Nanobody substitutions against a PepSY domain-containing protein

The target is a PepSY domain-containing protein from Methylobacterium.

Target sequence: MTGPIRLATITALFVAATAMPARADRAPNAEERTAIEKKLQSEGYTAWESIELEDSGVWEIDDAVGKDGKKYDLRLKSGTYEITDRKAD

Starting nanobody, numbered sequentially along the chain, as is the target: QVQLQESGGGLVQAGGSLRLSCVASGRDANINTVVWFRQAPGKERKFVAAITGGGTYYAESVKGRFTISRDNAKNTVHLQMNSLKPEDTAVYYCHSGSGGLRDGYWGKGTQVTVSS

Structure prediction before any mutation:
Amino acid sequence: MTGPIRLATITALFVAATAMPARADRAPNAEERTAIEKKLQSEGYTAWESIELEDSGVWEIDDAVGKDGKKYDLRLKSGTYEITDRKAD
Amino acid sequence: QVQLQESGGGLVQAGGSLRLSCVASGRDANINTVVWFRQAPGKERKFVAAITGGGTYYAESVKGRFTISRDNAKNTVHLQMNSLKPEDTAVYYCHSGSGGLRDGYWGKGTQVTVSS
């Protein structure tokens, strides 16, 4: 008796069929998300609400929780992901 | 797919202690980064404590009273809460992931009630 051939793990894809508003910002793709998250973790941020790329090419990180337990809004440079601005929330 | 379950909540008198657990299960479950939040009725969710690969972190209001720890063998993170105060009353949630709160996984929460 052989079990059925298991297909490669396929992450369930939820396709939102609703119309999206006209874009001003977009979410990171997988490579961008990994790099940004590593950068945030290396700087001591433990959690964040969102990561979005503005049309300007600047990354916006909302409500990043720092080492002091406080929330900050961060802006990161495209390409290098250097933190260029930090504003207390 | 990771599933998180909190436990250890309950009713306790001020000055008492509780130990919360956050158990991760499922394929590829891990607890490298776990963050505890709490939410009192009508209030925003507030950071409590985090454990990451880089260490442990605490909100100022809980430093010295709460201790977060990880048991990798059981895929469990604990939050030891000592010297509890009525203002610690909240539903406590754990989150596991790489840090993004709209990504990763949340537990269902466990109620902590501290009476005076």

All structures and outcomes here are computed predictions, with no measurements behind them.

Problem. The first mutant changes the binder's CDR1 from T to R at position 33. How does it compare with the starting design?

Solution. It ranks better and becomes the parent sequence, on which further substitutions are made. Binder T33 only grazes target T46, whereas the longer arginine lies against target Q41. That added reach probably outweighs the loss of a backbone hydrogen bond between binder S98 and target Q41.

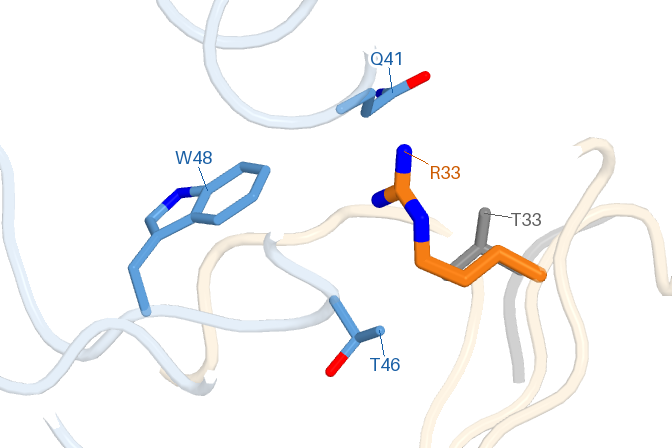
T to R at position 33, with the old side chain gray, the new one orange, and target Q41, T46 and W48 blue. Each close-up shows one of several predicted models, with close polar atoms joined by dashes; some don't hold up in repeat predictions, and the text doesn't count them.

Problem. What follows from S to P at position 98, in CDR3?

Solution. The mutant ranks far worse and is dropped. Binder S98 lightly touches target E37, but the proline version cannot be placed reliably on the target. Proline restricts the backbone and removes an amide hydrogen, so it may distort the loop.

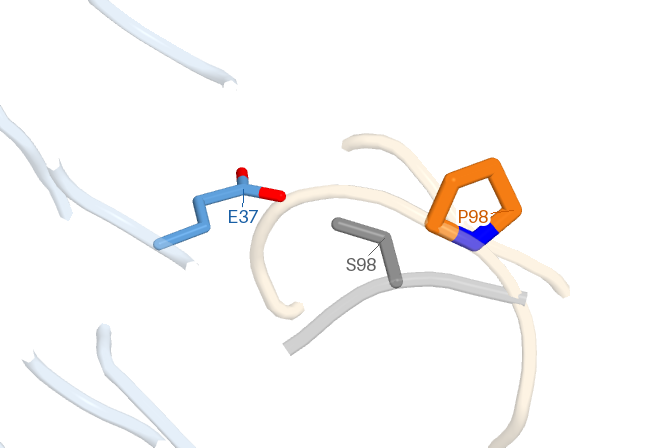
S to P at position 98, overlaid on the parent's pose beside target E37.

Problem. How does CDR3 respond to L to G at position 101 together with D to V at position 103?

Solution. The pair is predicted to impair binding severely, and neither is kept. Binder L101 rests against target A47 and W48 and forms a backbone hydrogen bond with the latter, while binder D103 makes a salt bridge with target R33. No dependable complex emerges for the mutant. Losing the hydrophobic side chain, the charge or both could be responsible.

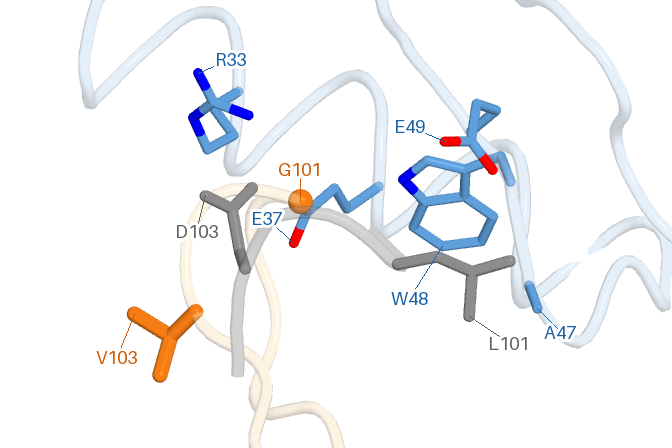
L to G at position 101 and D to V at position 103, overlaid on the parent's pose with target R33, A47 and W48.

Problem. What is the effect of G to Y at position 99 with D to E at position 103?

Solution. They are expected to enhance affinity, and both enter the parent sequence. Binder Y99 keeps glycine's backbone hydrogen bond with target W48 and adds packing against target Q41, T46 and W48. Binder E103 only brushes target R33, giving up the salt bridge but also the close approach to negatively charged target E37. Neither substitution can be credited alone.

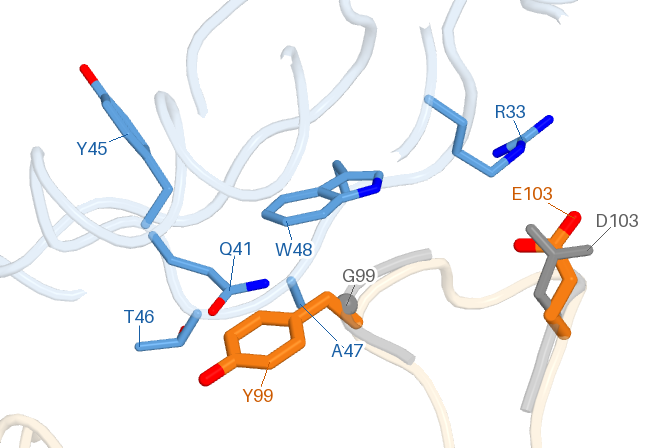
G to Y at position 99 and D to E at position 103, with target R33, Q41, T46 and W48.

Problem. Back in CDR1, how does R to K at position 33 fare?

Solution. It ranks worse, so arginine stays. Both binder residues are positive and hydrogen-bond to the backbone of target T46, leaving the difference unexplained by contacts. Arginine's broad, flat tip may simply fit this surface better.

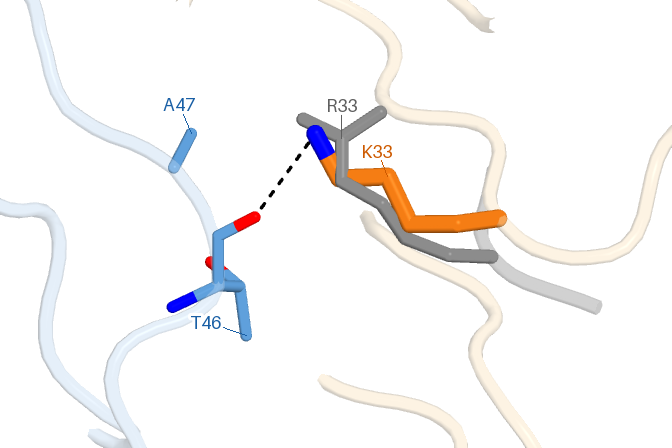
R to K at binder position 33, beside target T46 and A47.

Problem. A mutant combines Y to F at position 57, in CDR2, with Y to G at position 99. Where does it rank?

Solution. It ranks about level with the parent sequence, which is retained. Binder F57 packs against target T46 and K67 just as tyrosine does. G99 gives up the ring's packing but keeps the backbone bond to target W48. Elsewhere, binder S98 gains a hydrogen bond to target E37, binder E103 settles against target R33, and binder R102 loses its packing with target E49. These shifts may cancel.

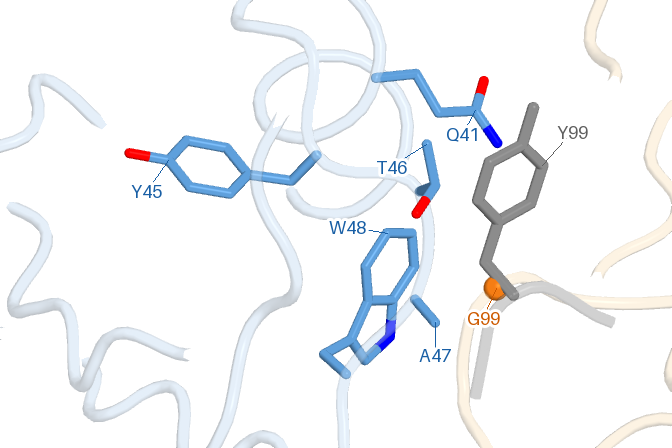
Y to G at position 99, with target Q41, T46 and W48.

Problem. What do S to N at position 98 and R to Q at position 102 do together?

Solution. They are predicted to improve binding, and both carry forward. Binder S98 has no persistent contact in the parent, while N98 just reaches target E37. Binder Q102 trades arginine's packing and salt bridge with target E49 for a light touch on target E49 and S50. These contacts do not account for the gain.

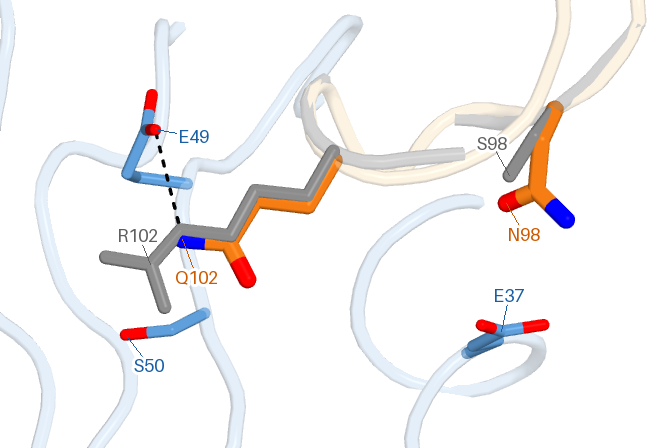
S to N at position 98 and R to Q at position 102, with target E37, E49 and S50.

Problem. How does G to Y at position 100 affect the design?

Solution. It is expected to reduce affinity sharply, so glycine remains. Binder G100 hardly meets target W48, whereas tyrosine presses against target R33, W48, S50 and I51, and binder N98 gains a hydrogen bond to target R33. More contact evidently need not help. The loop may depend on glycine's small size or backbone freedom here.

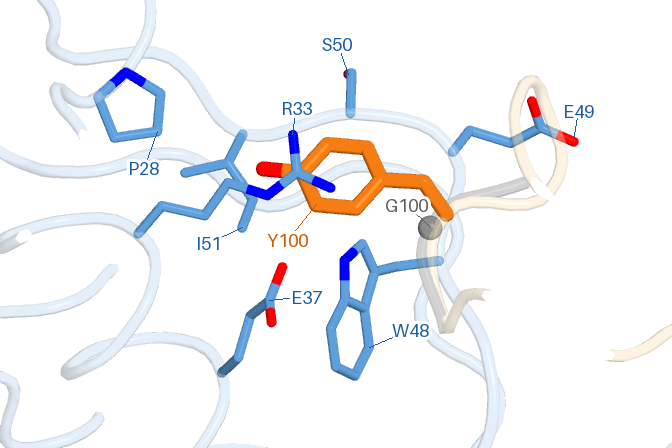
G to Y at position 100, among target R33, W48, S50 and I51.

Problem. What about N to V at position 98 with G to F at position 100?

Solution. This mutant ranks far worse and is set aside. Binder V98 loses asparagine's faint contact with target E37, while F100 lies against target R33, W48, E49 and S50. The result fits a preference for glycine at position 100, although valine may share the blame.

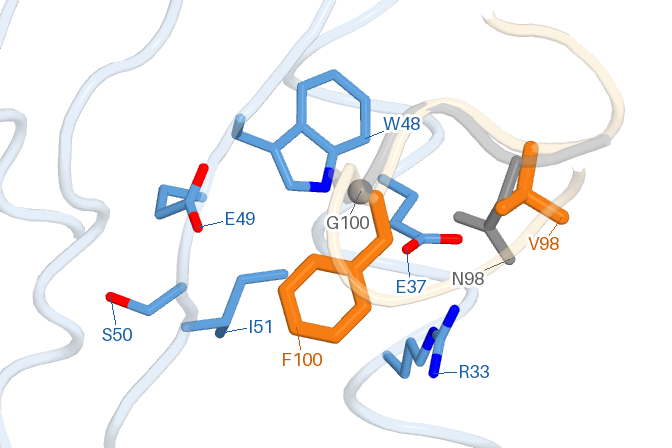
N to V at position 98 and G to F at position 100, with target R33, E37, W48 and S50.

Problem. Q to N at position 102 shortens an amide side chain. What is the outcome?

Solution. Predicted binding is greatly impaired, and glutamine is retained. Binder Q102 skims target E49 and S50, whereas N102 hydrogen-bonds to the backbone of target E49. That new bond offers no explanation for the drop.

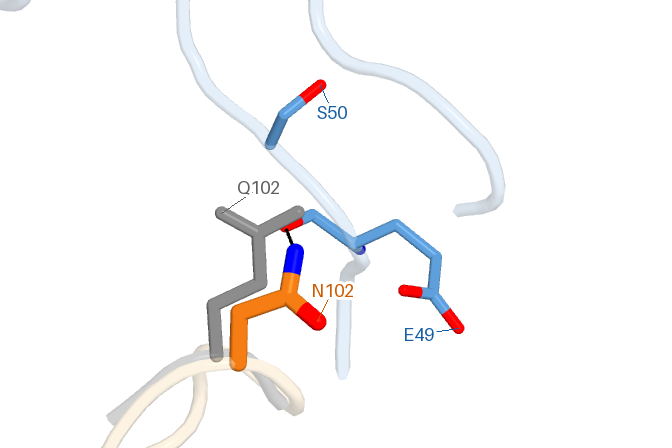
Q to N at position 102, beside target E49 and S50.

Problem. How does Y to F at position 99 compare with the parent sequence?

Solution. It ranks far worse and is not adopted. Either ring packs against target Q41, T46 and W48, and the backbone bond to W48 persists, so the contacts reveal no cause. Perhaps a ring in this partly polar spot is tolerated better when it carries a hydroxyl.

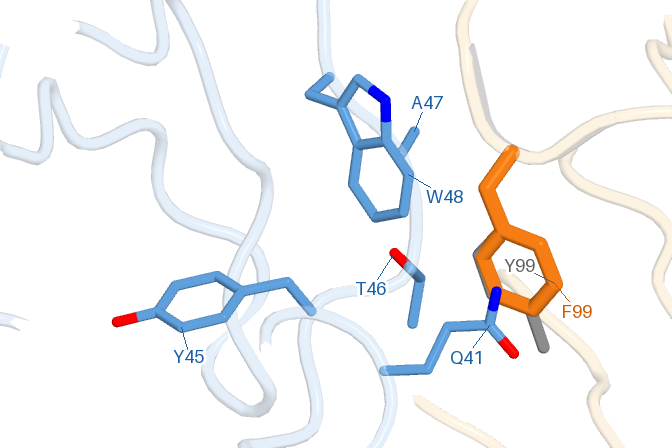
Y to F at position 99, with the parent overlaid on the mutant's pose near target Q41, T46 and W48.

Problem. What happens with E to D at position 103?

Solution. Affinity is expected to fall steeply, so glutamate stays. In the current parent, binder E103 forms a salt bridge with target R33, while the mutant has no trustworthy arrangement on the target. Aspartate makes that bridge in the starting design, so any need for glutamate's extra length probably depends on the surrounding loop.

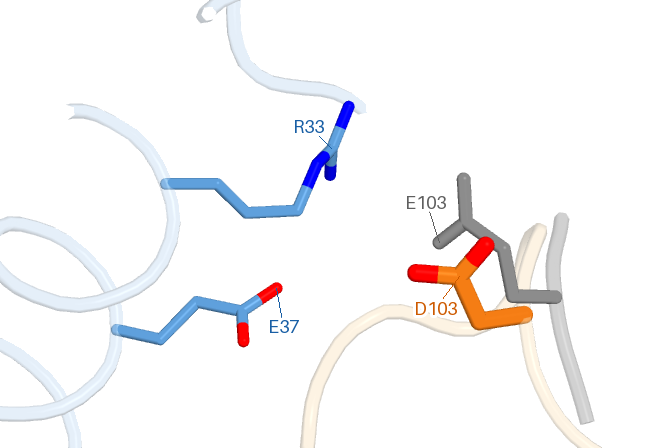
E to D at position 103, overlaid on the parent's pose with target R33 and E37.

Problem. Where does a mutant with Y to F at position 58 and L to F at position 101 rank?

Solution. It ranks far worse, and both are discarded. Binder Y58 only grazes target D68 and G69, whereas L101 sits against target A47, W48 and E49. The mutant's placement is uncertain. A bulky ring at the closely packed position 101 is the likelier cause, but it is not tested alone.

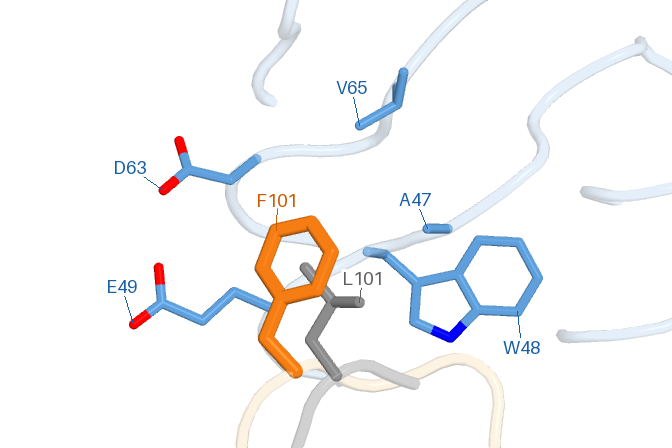
L to F at position 101, with target A47, W48, E49 and V65.

Problem. What does Y to G at position 99 do by itself in the present parent sequence?

Solution. It is predicted to improve binding and gives the new parent sequence. The ring's packing on target Q41, T46 and W48 disappears, while the backbone bond to W48 survives. Binder N98 gains a backbone hydrogen bond to target Q41, and binder Q102 bonds to the backbone of target E49, although binder E103 now lies near the like charge of target E37. Glycine may let the loop settle more favorably. Its earlier, neutral appearance comes with F57, S98 and R102 in the binder, so context seems to matter.

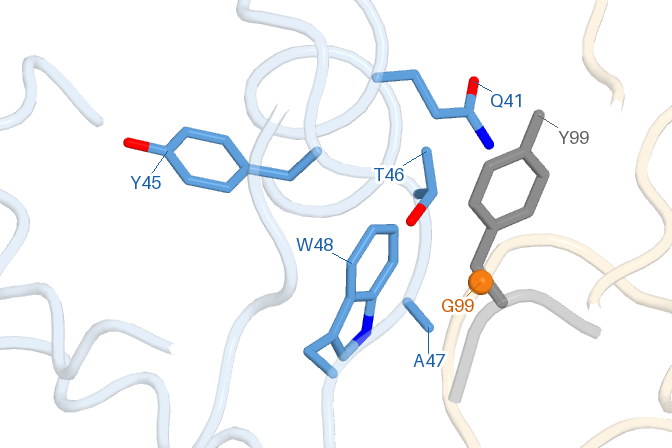
Y to G at position 99, alongside target Q41, T46 and W48.

Problem. What results from Y to E at position 57 plus Q to H at position 102?

Solution. A large reduction in affinity is expected, and the parent sequence stands. Binder Y57 packs against target T46 and K67, and binder Q102 bonds to the backbone of target E49, but the mutant yields no reliable complex. Glutamate lacks the ring and might be repelled by target D68, though histidine could also contribute.

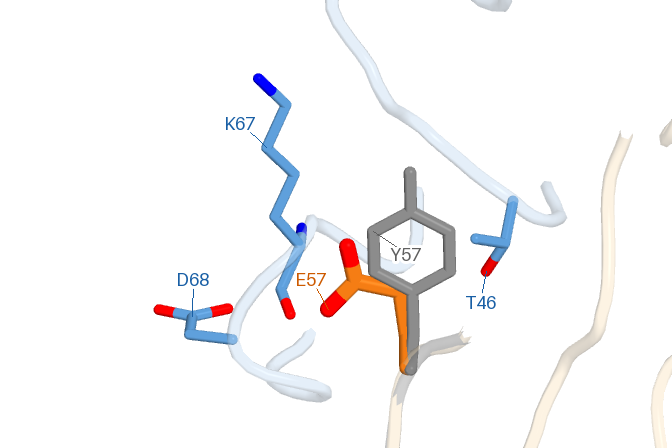
Y to E at position 57, overlaid on the parent's pose with target T46, K67 and D68.

Problem. How does A to F at position 50, in CDR2, fare alongside G to N at position 100?

Solution. The combination ranks far worse and is left behind. Binder A50 fits against target T46, and binder G100 lightly touches target E37 and W48. The mutant's binding mode is unresolved. Both substitutions enlarge very small residues, so crowding at either site is plausible.

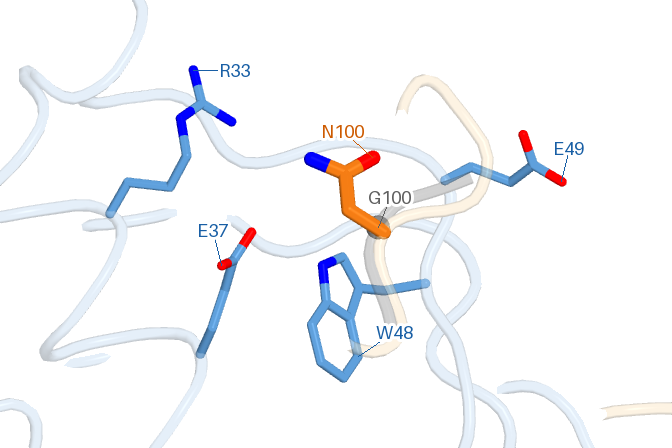
G to N at position 100, with target R33, E37, W48 and E49.

Problem. What is predicted for Y to L at position 57?

Solution. Leucine is predicted to impair binding, so tyrosine stays. Binder L57 keeps the packing against target T46 and K67 and extends it to target D68 and G69. A flat ring may nevertheless cover the threonine and the lysine's hydrocarbon stem better than a branched chain does.

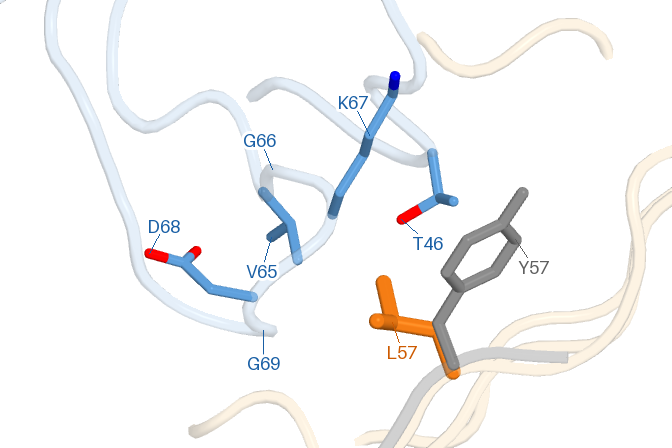
Y to L at position 57, with target T46, K67, D68 and G69.

Problem. How does N to R at position 98 rank?

Solution. It ranks about the same and is not carried forward. Binder R98 preserves the backbone hydrogen bond to target Q41 and adds a salt bridge with target E37, while binder E44 pairs with target K71. The cost of taking these charges out of water may offset their attraction.

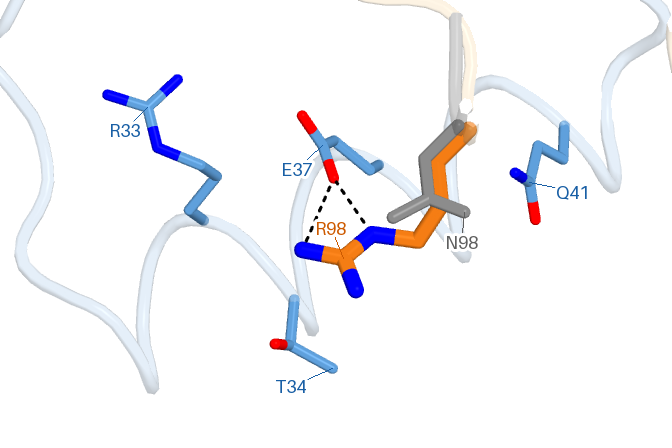
N to R at position 98, near target R33, E37 and Q41.

Problem. What is the effect of L to D at position 101, in CDR3?

Solution. It is expected to reduce affinity greatly, so the parent sequence keeps leucine. Binder L101 covers target A47 and W48 and pairs its backbone with the latter, but the mutant's position on the target cannot be modelled with any certainty. A short, charged aspartate is probably a poor match for this hydrophobic patch.

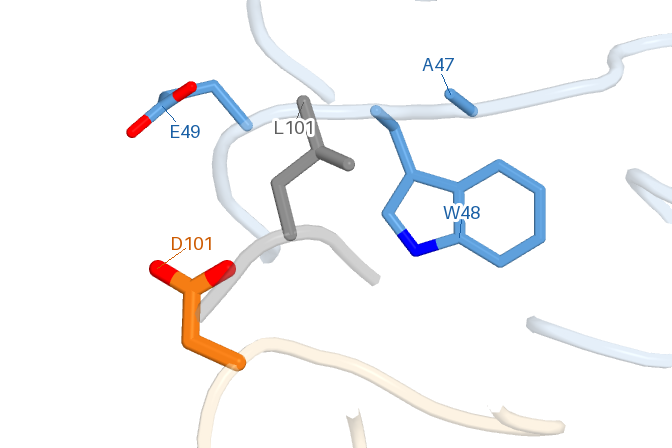
L to D at position 101, overlaid on the parent's pose with target A47, W48 and E49.

The best design overall carries T to R at position 33, S to N at position 98, R to Q at position 102 and D to E at position 103. It ranks far better than the start, and its interface is predicted with confidence.

Final sequence: QVQLQESGGGLVQAGGSLRLSCVASGRDANINRVVWFRQAPGKERKFVAAITGGGTYYAESVKGRFTISRDNAKNTVHLQMNSLKPEDTAVYYCHSGNGGLQEGYWGKGTQVTVSS

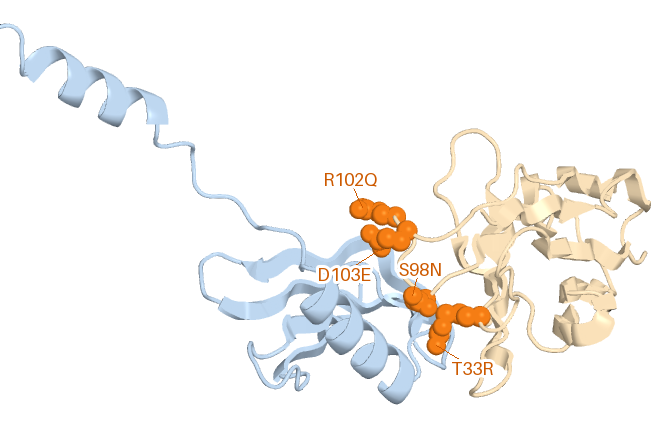
The final complex, with the target pale blue, the binder pale orange and side chains that differ from the start as orange spheres.

The predictions favor a CDR3 that pairs its backbone with the target strand at W48, through binder G99 and L101, with the leucine covering target A47 and W48. On either side, binder N98 bonds through its backbone to target Q41, a role arginine fills about equally well, and binder Q102 reaches the backbone of target E49. In this loop, glutamine is preferred to asparagine at position 102, and glutamate to aspartate at position 103.

Outside CDR3, the models favor arginine at binder position 33, lying against target Q41 and bonding to the backbone of target Y45 and T46, and an aromatic ring at position 57 over target T46 and K67. Binder A50 also meets target T46. In the framework, F47 covers target V65 and G69, and R45 forms a salt bridge with target E49, though neither is varied.

The predictions argue against proline at binder position 98, phenylalanine at 99, bulk in place of glycine at 100 and aspartate at 101. Every mutant that replaces L101 ranks far worse, and extra packing or salt bridges alone do not ensure better predicted binding.